Interviewer: The target is a RapZ C-terminal domain-containing protein from Bacteroidota, with this sequence: MHSKDTIESKNNLVVRIFSFSYKKGIPSDESGNGGGYIFDCRSTHNPGRYEPYKQLTGLDQPVIDFLENDGEILIFLEHVFALADVHVSRYMERGFTSLMFSFGCTGGQHRSVYSAQHLAEHLHKKFGIAVILEHREQGIRQTFAAQY

The starting binder is a nanobody: EVQLVESGGGVVQPGGSLRLSCAASGFTVSKDIMYWYRQAAGIERELIASIVEDGNTGYVDSVKGRFTISRDNSENTMYLQMNSLRAEDTGLYYCAKRNGSINRDTGSLRYGLYWGQGTLVTVSS

In silico complex, binder last:
Amino acid sequence: MHSKDTIESKNNLVVRIFSFSYKKGIPSDESGNGGGYIFDCRSTHNPGRYEPYKQLTGLDQPVIDFLENDGEILIFLEHVFALADVHVSRYMERGFTSLMFSFGCTGGQHRSVYSAQHLAEHLHKKFGIAVILEHREQGIRQTFAAQY
Amino acid sequence: EVQLVESGGGVVQPGGSLRLSCAASGFTVSKDIMYWYRQAAGIERELIASIVEDGNTGYVDSVKGRFTISRDNSENTMYLQMNSLRAEDTGLYYCAKRNGSINRDTGSLRYGLYWGQGTLVTVSS
Repeated sequence: MHSKDTIESKNNLVVRIFSFSYKKGIPSDESGNGGGYIFDCRSTHNPGRYEPYKQLTGLDQPVIDFLENDGEILIFLEHVFALADVHVSRYMERGFTSLMFSFGCTGGQHRSVYSAQHLAEHLHKKFGIAVILEHREQGIRQTFAAQY
Repeated sequence: EVQLVESGGGVVQPGGSLRLSCAASGFTVSKDIMYWYRQAAGIERELIASIVEDGNTGYVDSVKGRFTISRDNSENTMYLQMNSLRAEDTGLYYCAKRNGSINRDTGSLRYGLYWGQGTLVTVSS
């Protein structure tokens, strides 16, 4: 018995997150909604300068270890997370259905992949929203289903 | 089941050579990304060499020109040829392989690593 009066939290926001190469161009917002962020990760230390990392990606443990020990990208992402949290929170409150984040670096392989992956995991864990993550240069797509 | 077994470590004089082996089972070495790491006493494990699926290799500067990573697909074994050994090369040497599955248990999606148990290399007079 119960609960015709239970108000289900209804949230149709889908966050789309991309990693890309500046050599190939910034991803388009296919939703047509516009809005969101394009982050240029090239301001942070590039593991791709060093042989053991050149053919690895930001999903590979050696690259992750390099970036986290170096620390520049962690400082960068601290600010990215602060912006993304506010934006996602407001979009959920306002009932928007689409928000896009893109991370670029020269090769689209290390820094952008790490950043995109971390943001996707962070937003899904914190807000329980649907996230579609695409690592464009690797051809990898991950879907984080909404938790309702 | 993935297994990695290192061998070939030992005691050697400076300037000497050793060849380490990493015998693999449960996967094909030519179709995977594999690594050599080393760990000196009191220091974190460091990546020293990598070999990717297409056979391309990479080395950190401290070993480049002295160490050569290779593999023998018929023996399903990866090797590290170490020449011109120095005292600072002393340490425990591990082979590792990329885990192609994304690991969700850590709260972070990433390829993990499978590790061998290590083989000790001592470079001393």

Where do they meet?

Designer: Numbering sequentially along each chain, the site centres on target residues E51 to I64. The binder's CDR1, CDR2 and nearby framework cover E51, P52, Q55 and L56, while CDR3 lies along target L59 to Q61 and reaches E121, Q142 and F144. All structures and binding effects here are computed predictions, with no experimental measurements behind them.

Interviewer: Each candidate is compared with the parent sequence, the best design so far. What does I33M+D54Y do?

Designer: It scores far below the starting sequence. In the parent, CDR1 residue I33 rests against target L56, and CDR2 residue D54 only grazes target Q55. The candidate has no reliable predicted placement, so I cannot describe new contacts or blame either mutation individually.

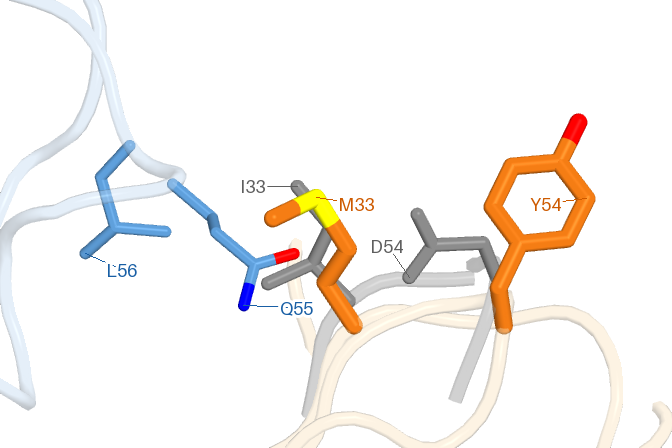
I33M+D54Y near target Q55 and L56, with old side chains gray, new ones orange and target residues blue. Throughout, dashed lines are the polar contacts of just the one model drawn; the discussion ignores those that don't recur across predictions.

Interviewer: What about Y59H in CDR2?

Designer: It is expected to enhance affinity, and becomes the parent sequence. Tyrosine and histidine make the same backbone hydrogen bond to target E51. Elsewhere, binder L109 loses its backbone bond to target E121 and its packing against F144, so the contacts do not explain the gain.

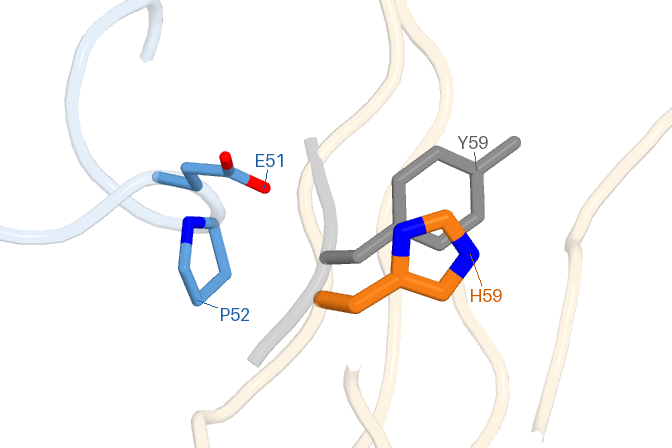
Y59H beside target E51 and P52.

Interviewer: How does G100K+N103D fare in CDR3?

Designer: It scores far above the parent, and both mutations are carried forward. Neither position holds a lasting contact with the target, before or after. However, binder S108 gains a hydrogen bond to target Q117 and packing against E121 and F144. Replacing a flexible glycine and adding charges may reshape the loop, though neither mutation can take the credit alone.

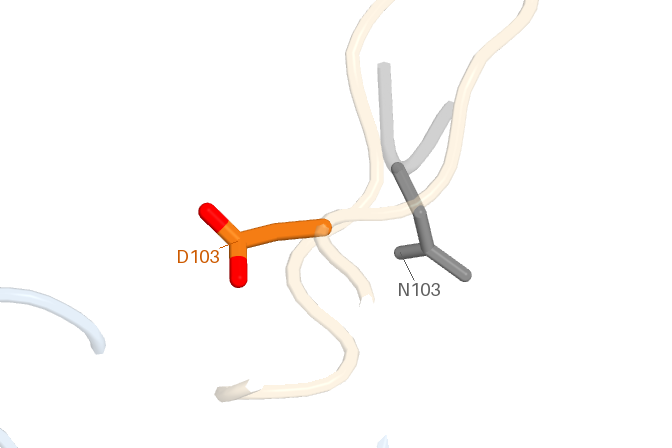
N103D, with the old binder laid onto the new pose and no target residue close enough to draw.

Interviewer: And Y111T, further along CDR3?

Designer: By the score it is far inferior. Y111 pairs its backbone with those of target L59 and Q61 and lies against L59 and D60. Threonine retains only packing and hydrogen bonding with L59. The binder also loses R98's salt bridge to target D60, S108's bond to Q117 and L109's contact with I140, suggesting that the large ring supports the surrounding loop.

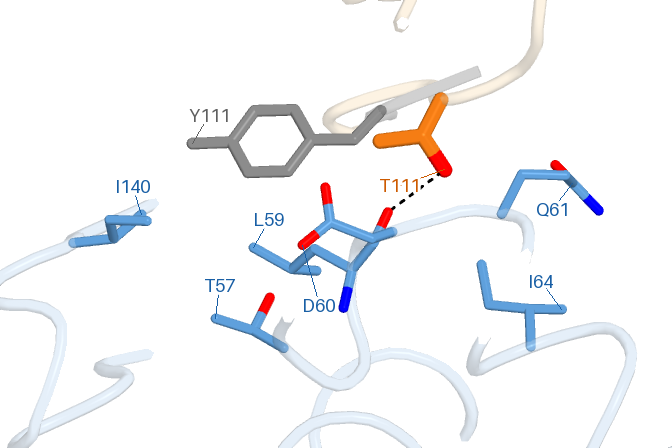
Y111T among target L59, D60, Q61 and I140.

Interviewer: What happens with S50T in CDR2?

Designer: It scores about level with the parent, which keeps serine. Either residue sits against target P52 and hydrogen bonds to its backbone. Threonine preserves the hydroxyl, and its extra methyl group appears to fit without adding anything.

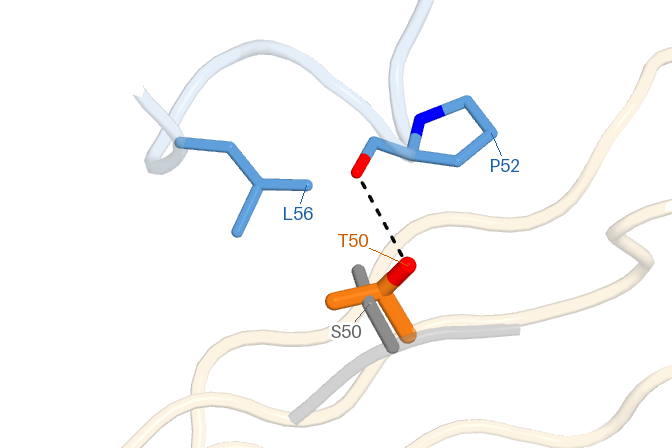
S50T beside target P52 and L56.

Interviewer: What comes of G107L+Y111F in CDR3?

Designer: The pair is expected to reduce affinity greatly. F111 keeps the tyrosine's contacts, while position 107 goes from brushing target Q142 and F144 to brushing Q142 and T143. The losses lie elsewhere: binder H59's bond and K64's packing with target E51, and S108's bond to target Q117. Glycine may allow a turn that leucine resists, but this pair does not isolate it.

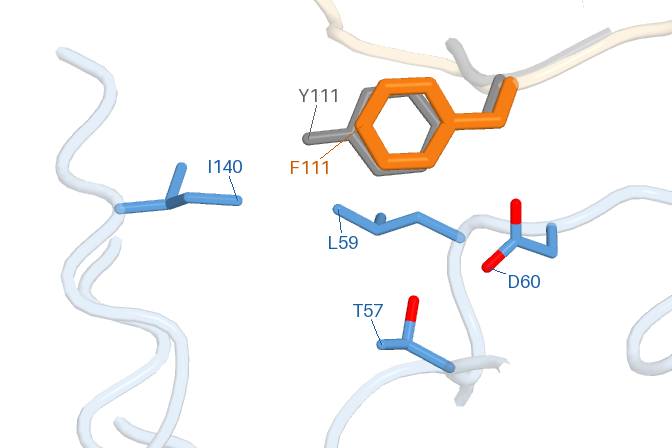
Y111F near target T57, L59, D60 and I140.

Interviewer: And S108T+L113F, in the same loop?

Designer: That candidate falls far below the parent in score. Binder S108 normally hydrogen bonds to target Q117 and E121, while L113 nestles against target Q61 and P62. Both mutations add bulk where the chains already meet, so crowding is plausible, but the modelled complex is too uncertain to show it.

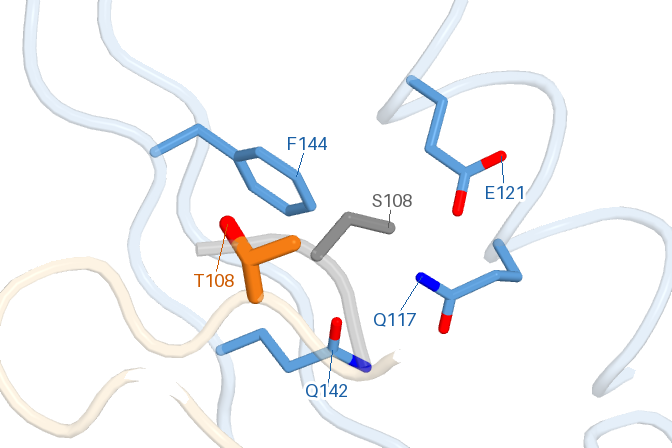
S108T near target Q117, E121 and F144, with the variant laid onto the earlier design's pose.

Interviewer: What does T106H do by itself?

Designer: It scores far below the parent. This CDR3 threonine packs against target F144, whereas histidine hardly reaches that ring, and binder S108 again loses its bond to target Q117. A compact side chain may be what lets this stretch settle onto the target.

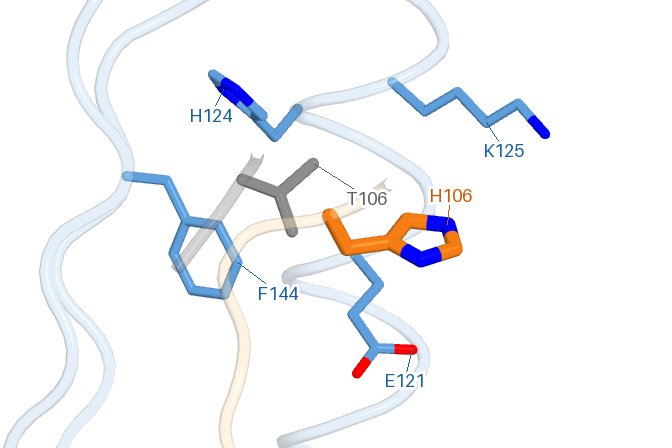
T106H among target E121, H124, K125 and F144.

Interviewer: How about S50T+L109Q?

Designer: Predicted affinity is essentially unchanged, so the parent stays. T50 keeps its contacts with target P52. In CDR3, glutamine gives up leucine's packing against target L59 and I140 but retains the packing and backbone bond with Q142. Binder R110 gains a hydrogen bond to target H118, which may offset the lost hydrophobic contact.

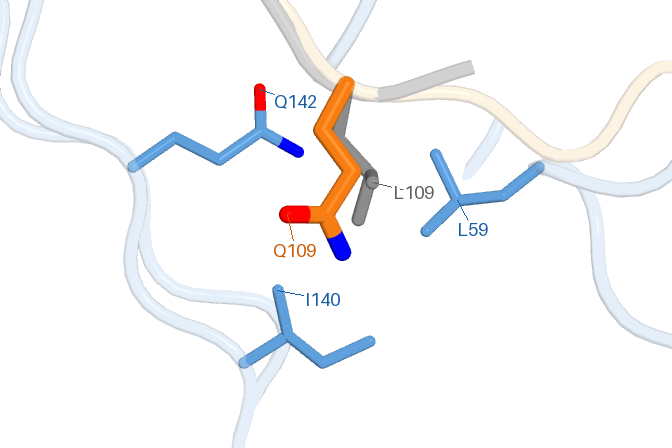
L109Q beside target L59, I140 and Q142.

Interviewer: And L109K+Y111L?

Designer: This one is far inferior by the score. Like glutamine, K109 keeps target Q142 and loses L59 and I140, and binder R110 again bonds to target H118. L111 retains the tyrosine's contacts, so contacts alone do not explain the drop. The added positive charge, the missing aromatic ring or both could be responsible.

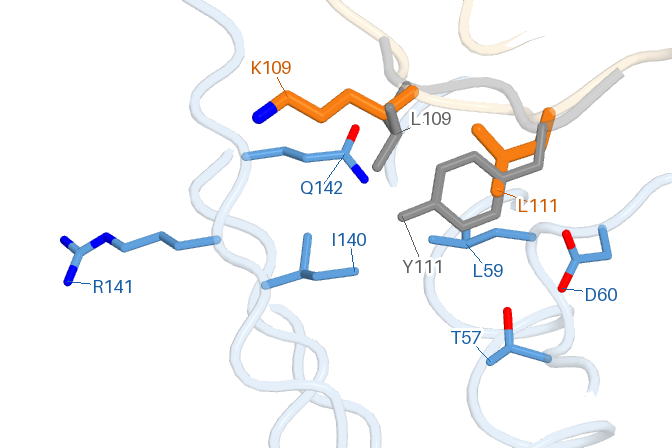
L109K+Y111L near target L59, D60, I140 and Q142.

Interviewer: Back in CDR2, what does V52T+G58K give?

Designer: It is expected to reduce affinity. Position 52 still lies against target Q55. Where G58 only skims target E51 and P52, lysine forms a salt bridge with E51 and packs against E51 and Q55. Binder S50, however, leaves target P52 to hydrogen bond with Q55, and binder N56 trades packing on Q55 for a backbone bond. That rearrangement may cost more than an exposed salt bridge returns.

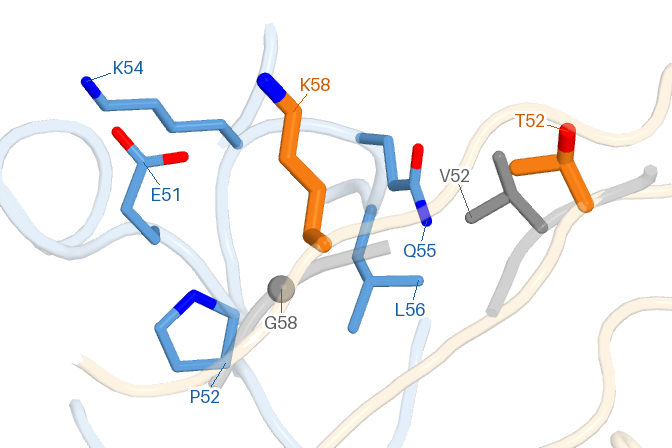
V52T+G58K beside target E51, P52 and Q55.

Interviewer: What about V52I+G58R at those same positions?

Designer: It scores far below the parent, and no dependable binding arrangement emerges. Larger residues may not fit where valine meets target Q55 and glycine skims E51 and P52, but there are no trustworthy new contacts to confirm that.

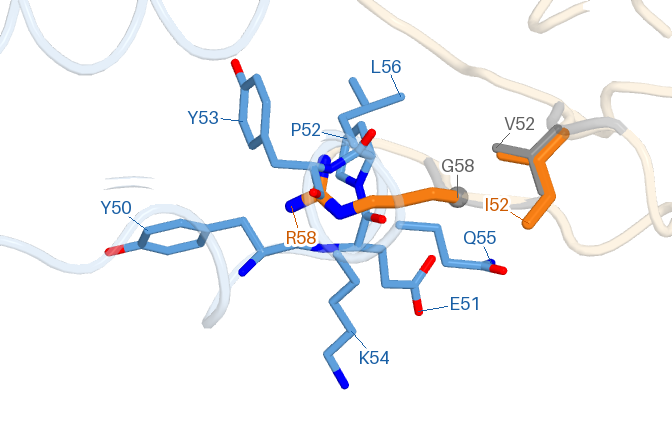
V52I+G58R near target E51, P52 and Q55, with the variant laid onto the earlier design's pose.

Interviewer: How does S101Q+Y111F fare in CDR3?

Designer: It is superior by the score and becomes the parent sequence. Position 101 has no persistent target contact as serine or glutamine. F111 keeps the backbone pairing with target L59 and Q61 and the packing against L59 and D60, so those do not need tyrosine's hydroxyl. The contacts leave the improvement unexplained.

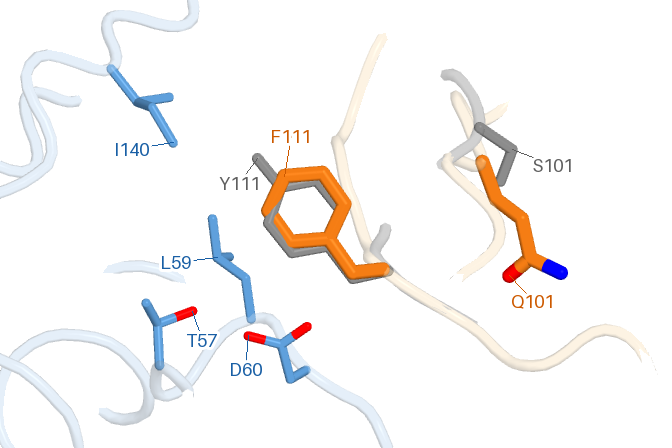
S101Q+Y111F with target T57, L59, D60 and I140.

Interviewer: What follows from N56Q+G58N in CDR2?

Designer: The candidate scores below the new parent. Position 56 swaps packing against target Q55 for a hydrogen bond, and N58 presses on target E51 and P52, which glycine only skims. Meanwhile, binder Y35 loses target L56, and framework L47 loses target P52 and Y53. The local gains seem to come at the expense of neighbouring hydrophobic packing.

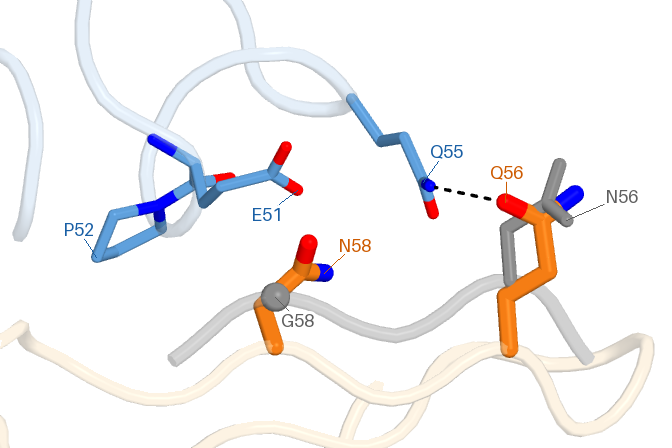
N56Q+G58N beside target E51, P52 and Q55.

Interviewer: And the charge reversal D54R?

Designer: The score hardly moves, and aspartate stays. Either side chain only grazes target Q55, although binder N56 loses its packing there. Charge seems to matter little at this edge of CDR2.

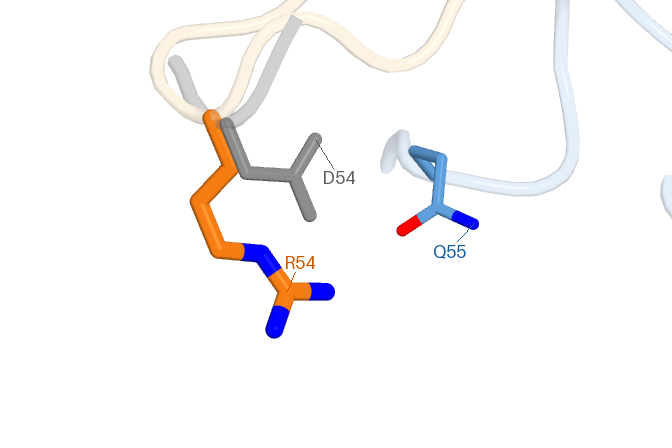
D54R beside target Q55.

Interviewer: What if F111Y restores the tyrosine?

Designer: It scores on a par with the parent, so phenylalanine remains. Contacts with target L59, D60 and Q61 are the same. Because the rings are interchangeable here, S101Q probably accounts for the gain from S101Q+Y111F, and G107L becomes the likelier cause of the drop with G107L+Y111F.

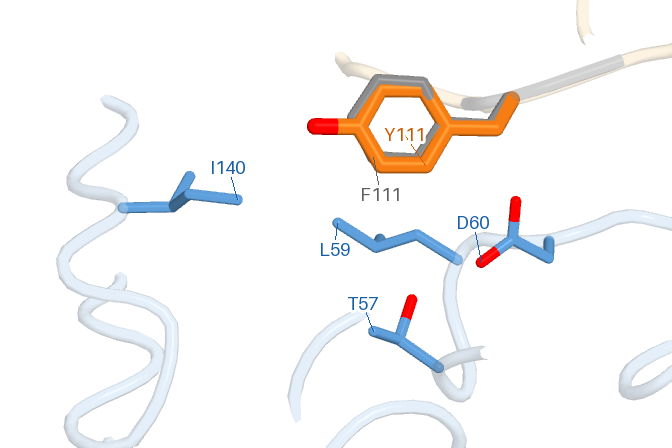
F111Y near target T57, L59, D60 and I140.

Interviewer: What does S108T do alone?

Designer: It is expected to reduce affinity. Threonine keeps serine's hydrogen bond and packing with target E121 but loses the bond to Q117 and the contact with F144. Binder T106 also comes away from target H124. The extra methyl, tolerated at binder position 50, may disturb a closer fit here.

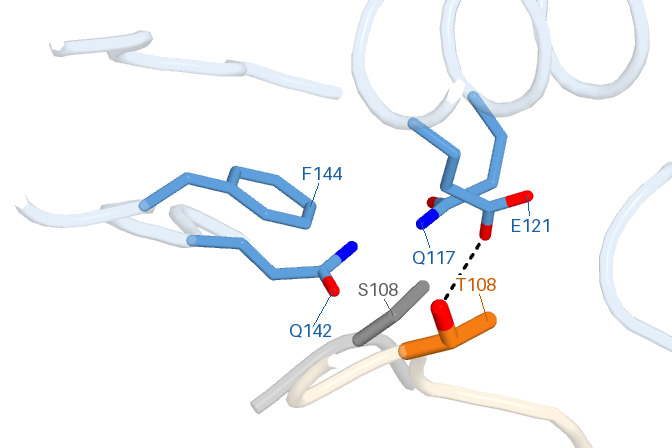
S108T among target Q117, E121, Q142 and F144.

Interviewer: Which design is best overall?

Designer: The one carrying Y59H+G100K+S101Q+N103D+Y111F scores far above the start and has a confidently predicted interface. Its sequence is: EVQLVESGGGVVQPGGSLRLSCAASGFTVSKDIMYWYRQAAGIERELIASIVEDGNTGHVDSVKGRFTISRDNSENTMYLQMNSLRAEDTGLYYCAKRNKQIDRDTGSLRFGLYWGQGTLVTVSS

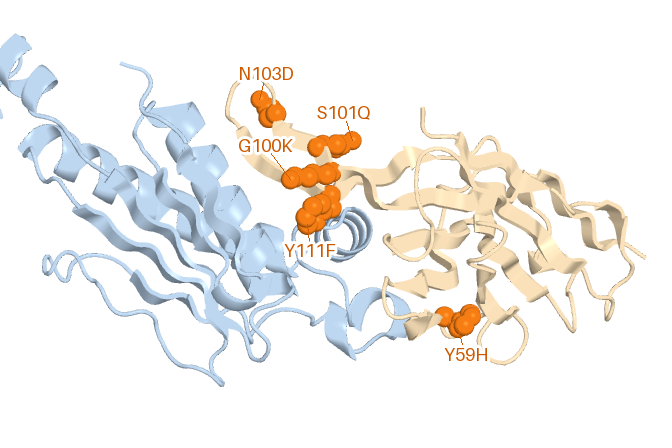
The whole final complex, with the target pale blue, the binder pale orange and side chains that differ from the start as orange spheres.

Interviewer: So what does this target want from a binder?

Designer: The predictions favor a closely fitted CDR3. That means an aromatic residue at binder position 111, phenylalanine or tyrosine, against target L59 and D60, with R98 supplying a salt bridge to D60. They favor serine at 108, bonding to target Q117 and E121, and compact threonine at 106 against target H124 and F144. Loss of the Q117 bond repeatedly accompanies lower scores. Position 109 accepts leucine or glutamine, keeping its backbone bond to target Q142. Binder K100, Q101 and D103 belong to the favored loop despite lacking stable target contacts, perhaps through effects on its shape.

Across the rest of the site, the favored design keeps hydrophobic I33, Y35 and L47 over target L56, P62, P52 and Y53. It has a small hydroxyl residue at 50 for target P52, with H59 and K64 engaging target E51.

The predictions argue against threonine at binder positions 108 or 111 and histidine at 106. They also suggest keeping G58 and G107 and avoiding I33M+D54Y and L109K+Y111L, though that evidence comes only from paired mutations. A new contact is not enough to raise predicted affinity when established packing is lost around it.